# Design review: an antibody Fv against an AlpA family regulator

The chemical problem at this site was to cover a mixed surface, where helices and their connecting loops presented hydrophobic side chains, charges and polar backbone groups close together. Any polar group that a binder strips of water needs a new partner. The target was an AlpA family phage regulatory protein from Comamonadaceae, and the binder was an antibody Fv. All structures and binding outcomes here came from prediction, and none was measured.

Target sequence: MDAPNRSQATPQRALFTYAEVAHICGFSRSQLFALVRRKKFPAPAVRLGTRFTRWSSVDVDAWLADPQGWIDRNAPTTQGAA

Starting design: VH: QVQLQQSRAELARPGASVKMSCKASGYSFTGGSIQWVKQRPGQALEWIGYIQPLLGTTKNNQKFKDKATLTADKSSSTAYMQLSSLTSDDSAVYYCARPTTYSAYWGQGTTLTVSS VL: DIVLTQSPAILSVTPGDSVSLSCRASQSIDILLHWYQQRSHESPRLLITYATTLASGIPSRFSGNGSGTDFTLNINSVETEDFGMYFCQQDYQNLRTFGGGTKLEIK

Predicted structure:
Amino acid sequence: MDAPNRSQATPQRALFTYAEVAHICGFSRSQLFALVRRKKFPAPAVRLGTRFTRWSSVDVDAWLADPQGWIDRNAPTTQGAA
Amino acid sequence: QVQLQQSRAELARPGASVKMSCKASGYSFTGGSIQWVKQRPGQALEWIGYIQPLLGTTKNNQKFKDKATLTADKSSSTAYMQLSSLTSDDSAVYYCARPTTYSAYWGQGTTLTVSS
Amino acid sequence: DIVLTQSPAILSVTPGDSVSLSCRASQSIDILLHWYQQRSHESPRLLITYATTLASGIPSRFSGNGSGTDFTLNINSVETEDFGMYFCQQDYQNLRTFGGGTKLEIK
């Protein structure tokens, strides 16, 4: 049986603002940027100046699928050496 | 398949406390918030608050800051809500929900009846 | 606090009619408005997210529009399974509020 993927009928947003990421992930602004700084959440795909920051929906979805696995692959465990 | 399974209906007396559960399956429990929502019979949905299980952080509607305590247990993929100092106004159906990018998954609801 | 005002409170229609439900925010919420359906004795079901984006698995007869303060849910050719309550919900300020709801009932 070829089960149709529900995403085929749903428009996909390419970029999310901070507020949209907060809706999806349950982060405050300071938490989101702290996670990005520590490489525990994807960096913004677009950053233009101080007021325009966007995350890729693909990157956010990849993180959502397995947050701890994403963190294990991307966050350094010996960060203090830098 | 994503599922949120809520605990059974509760019957409580005024002044008591109850703790309800919301067990998640079919996704990474830490990947998003668990939202809690109250609905009295025939009335609108009312947001209580959320917990983010990865961070253990919560945010509550100020109306519920002294009423509802939200916790989560990552090892069992279960979120909990404790309601304290119960009154008849707390009689309602309580839902847990998990928003995602293009969907939202809701538990079946837990009915709380507070009666003397 | 962001207040969402839904109108009308009750909308009586015949299957096949097309209808629009209104949600007004007390301040701008950009596009962070979501629409839910709730049939009797059921959990809420997400219909529209981010004002205009159809949620997964939702029929195309549902659509949303608006931004800022004025939002509309449209149902093209109401079907019998569409009767029930409709709520808007916002989360612009990392706090969530629901509108009071619109009851869609058979005429």

Numbering runs sequentially along each chain, not by an antibody scheme. Binder residues are labelled heavy or light, and all others belong to the target. Each variant was made from and compared with the incumbent, the best design up to that point.

## 1. Light chain, Y to L at position 50

Light Y50, in CDR-L2, lay against target R13, F16, E20 and H23. Were the binder to take on leucine here, the predicted result would be a loss of binding, so the starting design stayed. Leucine reached only E20, which suggested that the broad aromatic ring was needed to span this patch.

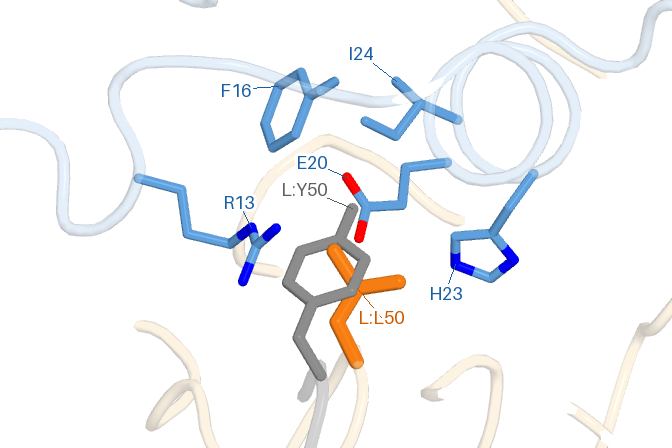
Light Y to L at position 50, with the old side chain gray, the new one orange, and target R13, F16, E20, H23 and I24 blue. Only one of the repeated predictions is pictured each time, with dashes for its possible hydrogen bonds; the text goes by what most predictions agree on, which may be fewer bonds.

## 2. Heavy chain, L to E at position 55

Heavy L55, in CDR-H2, rested on target F27 and Q31. In predicted binding, glutamate versus the incumbent ended with the advantage to the variant, and the mutation was carried forward.

The carboxylate formed salt bridges with target R38 and K40, while neighbouring heavy L54 gained contact with F27 and L35. The benefit probably came from pairing an acid with nearby basic groups while another leucine took over the hydrophobic work.

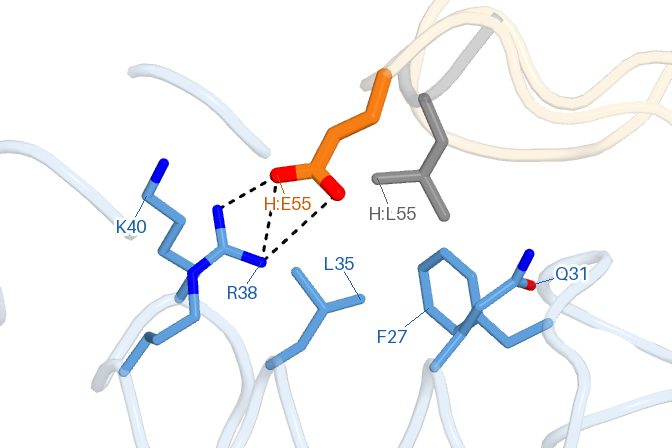
Heavy L to E at position 55, with target F27, Q31, L35, R38 and K40.

## 3. Heavy chain, G to V at position 31

Heavy G31, in CDR-H1, grazed target I24, C25, W63, L64 and P67. Introducing valine sharply decreased predicted affinity, and glycine stayed.

Valine made contact with L64 and P67, but heavy S28 lost its hydrogen bond to the backbone of target A65. A branched side chain may have been too bulky for so close an approach, or may have disfavoured a loop shape open to glycine.

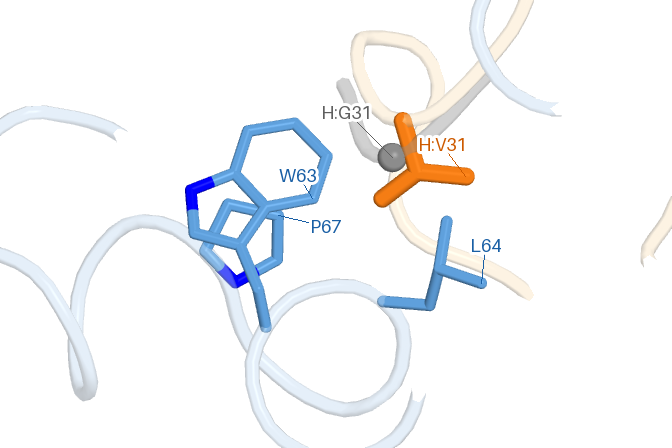
Heavy G to V at position 31, with target W63, L64 and P67.

## 4. Heavy chain, T to G at position 100

Heavy T100, in CDR-H3, made only glancing contact with target H23 and I24. The glycine variant was expected to bind more tightly than the incumbent, and replaced it.

Glycine brushed the same residues, so the contacts did not explain the gain. One possibility was that removing the branched side chain relieved strain in the loop.

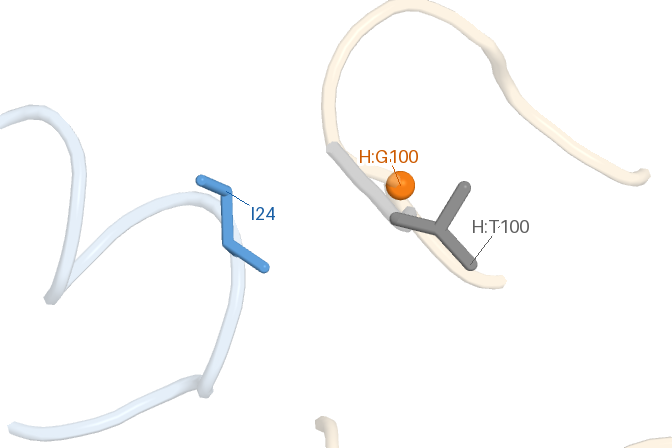
Heavy T to G at position 100, with target I24.

## 5. Heavy chain, E to P at position 55

Heavy E55 held the salt bridges to target R38 and K40. With proline in its place, modelled engagement with the target faded severely, and glutamate was retained.

No reliable binding geometry emerged, so new contacts could not be assigned. Proline removes the negative charge and constrains the backbone, and either change could have contributed.

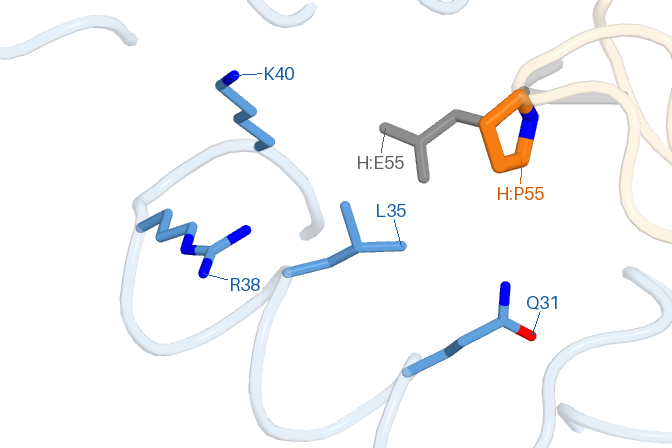
Heavy E to P at position 55, with target Q31, L35, R38 and K40.

## 6. Heavy chain, T to S at position 57

Heavy T57, in CDR-H2, was hydrogen-bonded to target Q31. Were serine to take its place, no real change in binding would be expected, so the incumbent stood. Serine kept the bond, suggesting that threonine's extra methyl group added little.

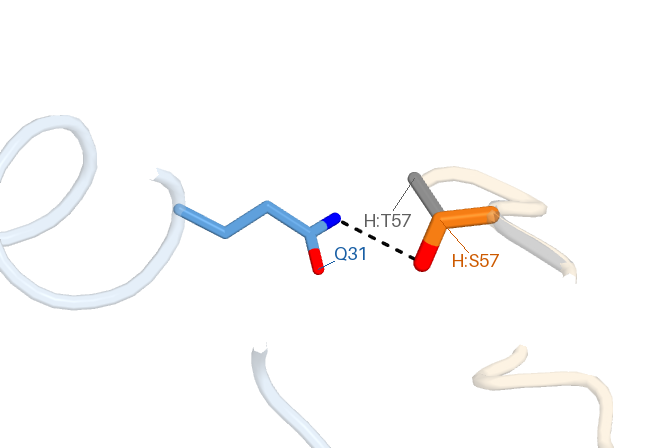
Heavy T to S at position 57, with target Q31.

## 7. Heavy chain, G to Y at position 32

Heavy G32, in CDR-H1, skimmed target I24 and C25. Set against the incumbent, the tyrosine variant had the advantage in computed binding, and the mutation was adopted.

The ring settled against I24 and L64, hydrophobic residues from separate target helices. Heavy S33 gained hydrogen bonds to the I24 backbone, and heavy Y50 bonded to the G26 backbone. In exchange, heavy L54 lost contact with F27 and L35, and heavy E55 lost its bridge to K40. The added packing and backbone pairing apparently outweighed those losses.

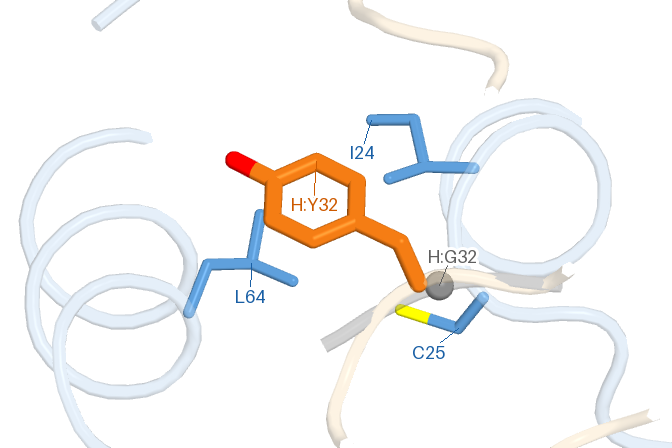
Heavy G to Y at position 32, with target I24, C25 and L64.

## 8. Heavy chain, S to L at position 28

In this incumbent, heavy S28 of CDR-H1 only brushed target L64, A65, D66 and P67. Introducing leucine decreased modelled affinity, and serine was kept.

Leucine lay against A65, D66 and P67, so closer contact brought no benefit. Placing a hydrocarbon beside D66 may have shielded that acid from water without offering it a partner.

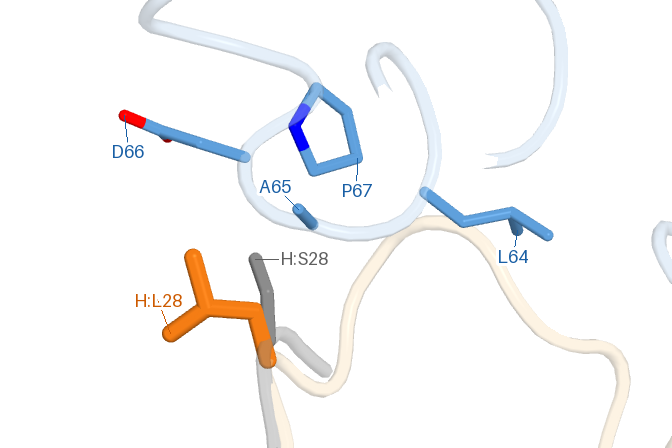
Heavy S to L at position 28, with target L64, A65, D66 and P67.

## 9. Heavy chain, S to E at position 33

Heavy S33, in CDR-H1, bonded to the backbone of target I24 through both its main chain and its hydroxyl. The glutamate variant was predicted to bind less tightly than the incumbent and was set aside.

Glutamate made main-chain bonds with I24 and C25 and leaned on G26. However, heavy Y50 and light R96 lost their bonds to the backbones of G26 and H23, respectively. A longer, charged side chain probably crowded this network.

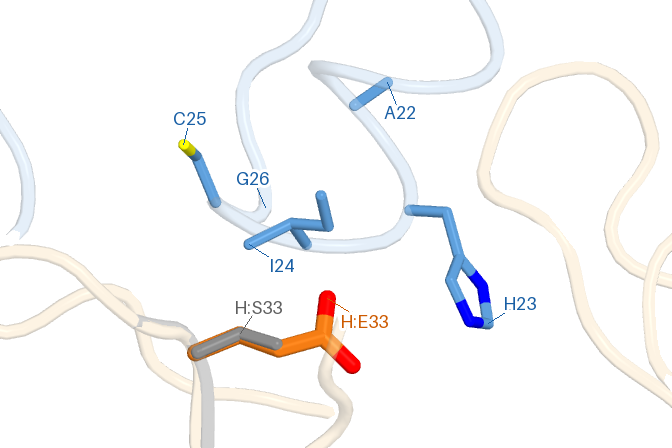
Heavy S to E at position 33, with target A22, H23, I24, C25 and G26.

## 10. Heavy chain, P to W at position 99

Heavy P99, in CDR-H3, sat against target H23 and I24. The tryptophan variant's predicted engagement remained steady, and proline stayed.

Tryptophan kept only the H23 contact. Gains elsewhere included the restored bridge from heavy E55 to K40, while losses included the bonds from heavy T57 to Q31 and light N94 to Y18. These changes may have roughly cancelled.

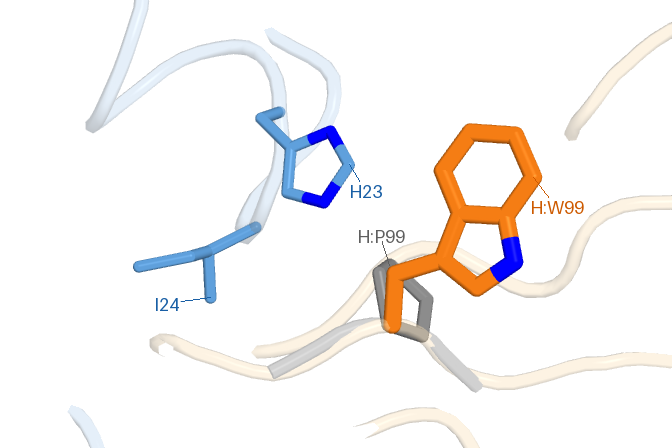
Heavy P to W at position 99, with target H23 and I24.

## 11. Light chain, L to F at position 32

Light L32, in CDR-L1, rested on target A19. Were the binder to carry phenylalanine here, computed binding would be about the same, so the mutation was not kept.

The ring covered E20 as well as A19, and heavy L54 regained F27 and L35, but light N94 lost its bonds to Y18 and the F27 backbone. Extra packing seemed to be traded for polar contacts.

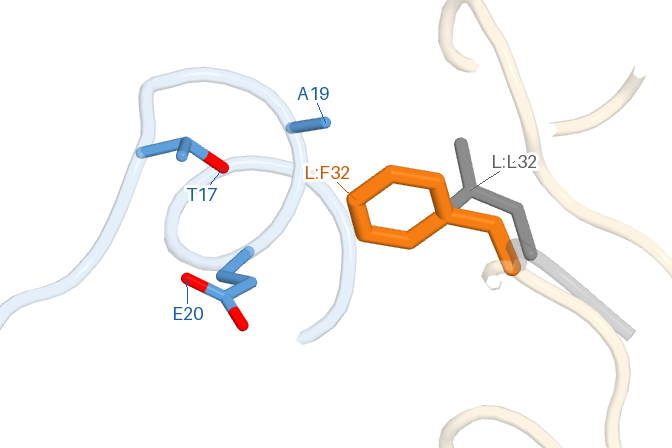
Light L to F at position 32, with target T17, A19 and E20.

## 12. Heavy chain, Y to Q at position 50

Heavy Y50, in CDR-H2, covered target G26 and bonded to its backbone. Glutamine versus the incumbent was a tie in predicted binding, and tyrosine remained.

Glutamine gave up the packing but preserved the hydrogen bond, while heavy L54 and heavy T57 gained packing against L35 and Q31, respectively. A polar group able to reach the backbone appeared sufficient here.

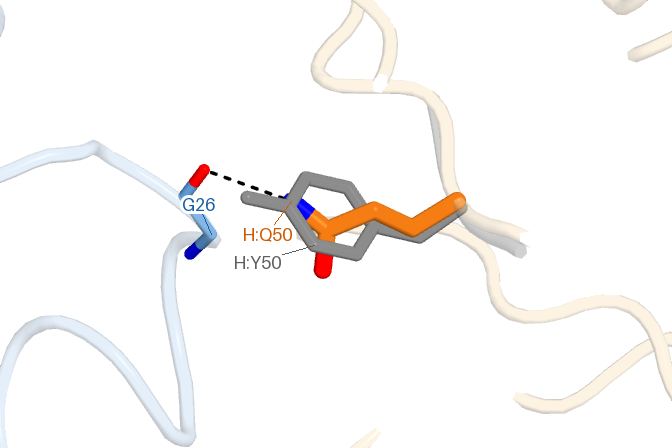
Heavy Y to Q at position 50, with target G26.

## 13. Heavy chain, S to A at position 33

Heavy S33 still held the target I24 backbone by main chain and hydroxyl. Introducing alanine left predicted affinity essentially unchanged, and the incumbent stood.

The main-chain bond survived, heavy R98 gained a salt bridge with D2, and light R96 bonded to the A22 backbone. The hydroxyl looked dispensable or readily compensated, and the contrast with glutamate suggested that small size mattered more.

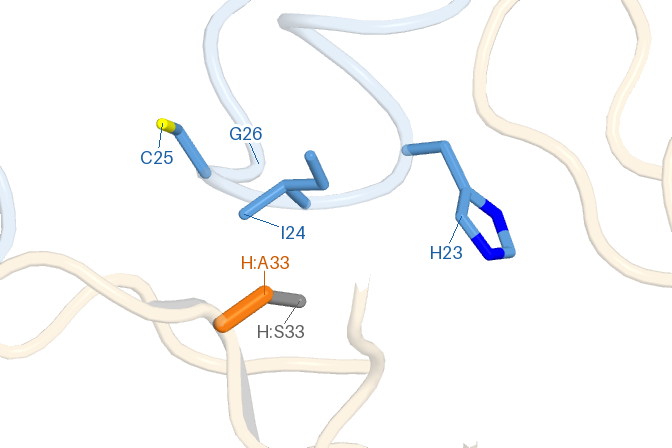
Heavy S to A at position 33, with target H23, I24, C25 and G26.

## 14. Light chain, S to R at position 56

Light S56, in CDR-L2, had marginal contact with target N5. The arginine variant was expected to bind about as well as the incumbent and was not adopted. Arginine merely grazed T10, and heavy L54 picked up P67. The new charge found no acidic partner, which may explain its lack of effect.

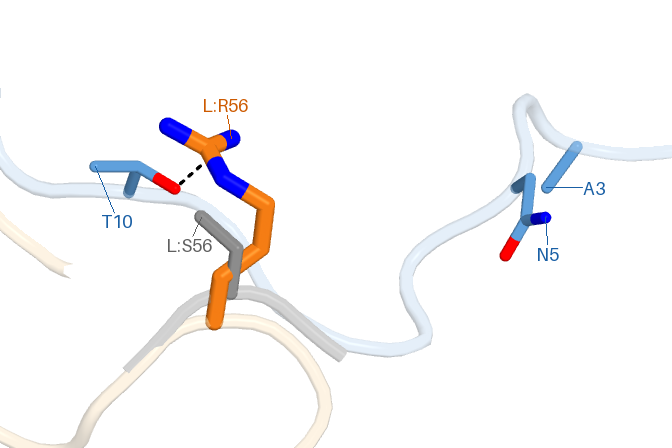
Light S to R at position 56, with target A3, N5 and T10.

## 15. Heavy chain, Y to I at position 105

Heavy Y105, in CDR-H3, just reached target D2. With isoleucine, modelled engagement held steady, and tyrosine was retained. Isoleucine made no lasting target contact, although heavy Y102 gained a bond to the P11 backbone. The position was probably too peripheral to matter much.

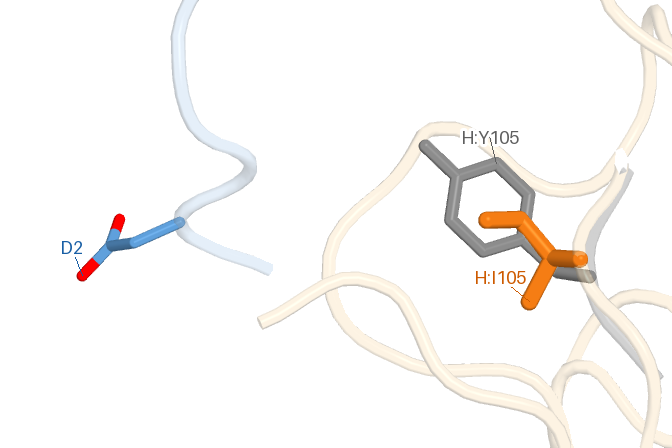
Heavy Y to I at position 105, with target D2.

## 16. Heavy chain, Y to H at position 105

Histidine offered a smaller polar ring where heavy Y105 grazed target D2. Were the binder to take it on, the predicted result would be no appreciable change in binding, so the incumbent stayed. Histidine had no consistent partner either, while heavy Y102 gained contact with Q12. This again suggested a position at the margin of the interface.

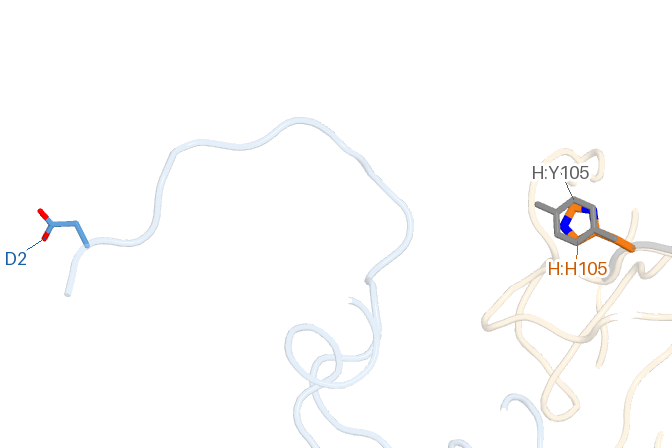
Heavy Y to H at position 105, with target D2.

## 17. Heavy chain, G to W at position 31

Heavy G31, now beside heavy Y32, still lightly touched target I24, C25, W63, L64 and P67. Between tryptophan and the incumbent, the advantage in predicted binding went to the incumbent by a wide margin.

The indole contacted F27, L35, W63, P67 and I71, but the binder shifted on the target. Heavy L54 lost W63, light L32 lost A19, and light N94 lost its bond to the F27 backbone. Together with the valine result, this implied that the close fit depended on glycine.

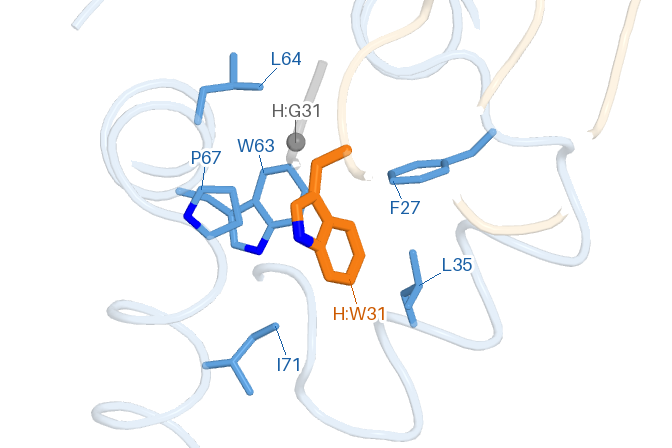
Heavy G to W at position 31, with target F27, L35, W63, L64, P67 and I71.

## 18. Heavy chain, S to K at position 33

Lysine put a long, basic side chain where heavy S33 bonded to the target I24 backbone. Introducing it greatly decreased computed affinity, and serine stayed.

Lysine bonded to the H23 backbone and lay against G26, but the I24 bonds disappeared. So did the bonds from heavy T57 to Q31 and light R96 to H23, along with light D91's packing against H23. Since both charges fared poorly and alanine was tolerated, the likely cause was bulk or buried charge of either sign.

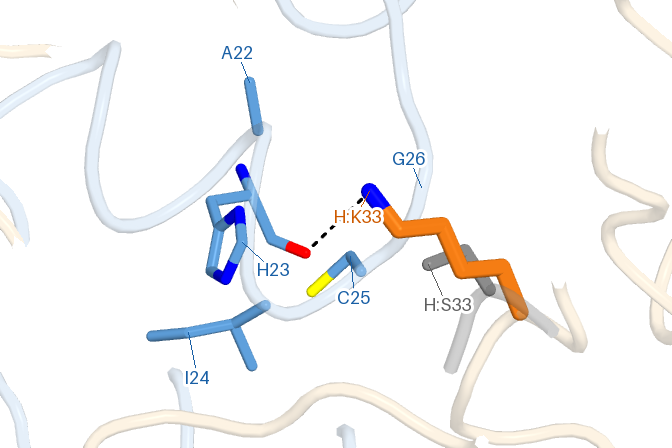
Heavy S to K at position 33, with target A22, H23, I24, C25 and G26.

## The resulting design

The best design carried three heavy-chain mutations: L to E at position 55, T to G at position 100, and G to Y at position 32. It was predicted to bind far better than the starting design, with a confidently modelled interface.

Final design: VH: QVQLQQSRAELARPGASVKMSCKASGYSFTGYSIQWVKQRPGQALEWIGYIQPLEGTTKNNQKFKDKATLTADKSSSTAYMQLSSLTSDDSAVYYCARPGTYSAYWGQGTTLTVSS VL: DIVLTQSPAILSVTPGDSVSLSCRASQSIDILLHWYQQRSHESPRLLITYATTLASGIPSRFSGNGSGTDFTLNINSVETEDFGMYFCQQDYQNLRTFGGGTKLEIK

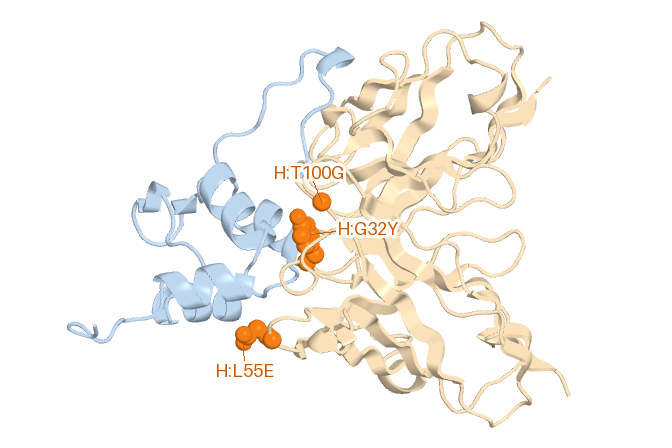
The whole final complex, with the target pale blue, the binder pale orange, and side chains that differ from the start as orange spheres.

## What this target wants from a binder

The predictions favoured a close fit around target H23 through F27, with hydrogen bonds to that backbone from heavy S33, Y50 and Q52 and light N94 and R96. Heavy position 33 suited a small residue, serine or alanine, and heavy position 50 accepted either tyrosine or glutamine. Light H34, Y50 and D91 surrounded target H23, and the aromatic ring at light position 50 was preferred over leucine.

Around this centre, the models favoured tyrosine at heavy position 32 against I24 and L64, an acid at heavy position 55 facing R38, and glycine at heavy positions 31 and 100. Heavy L54 supplied hydrophobic contact with W63 and I71, and either threonine or serine at heavy position 57 served Q31.

The predictions argued against bulk at heavy position 31, long charged residues at heavy 33, proline at heavy 55 and leucine at heavy 28. The mutations tried at heavy 99 and 105 and light 32 and 56 made little difference. Added contact alone was a poor guide to predicted binding, because larger side chains often gained it at the expense of hydrogen bonds elsewhere.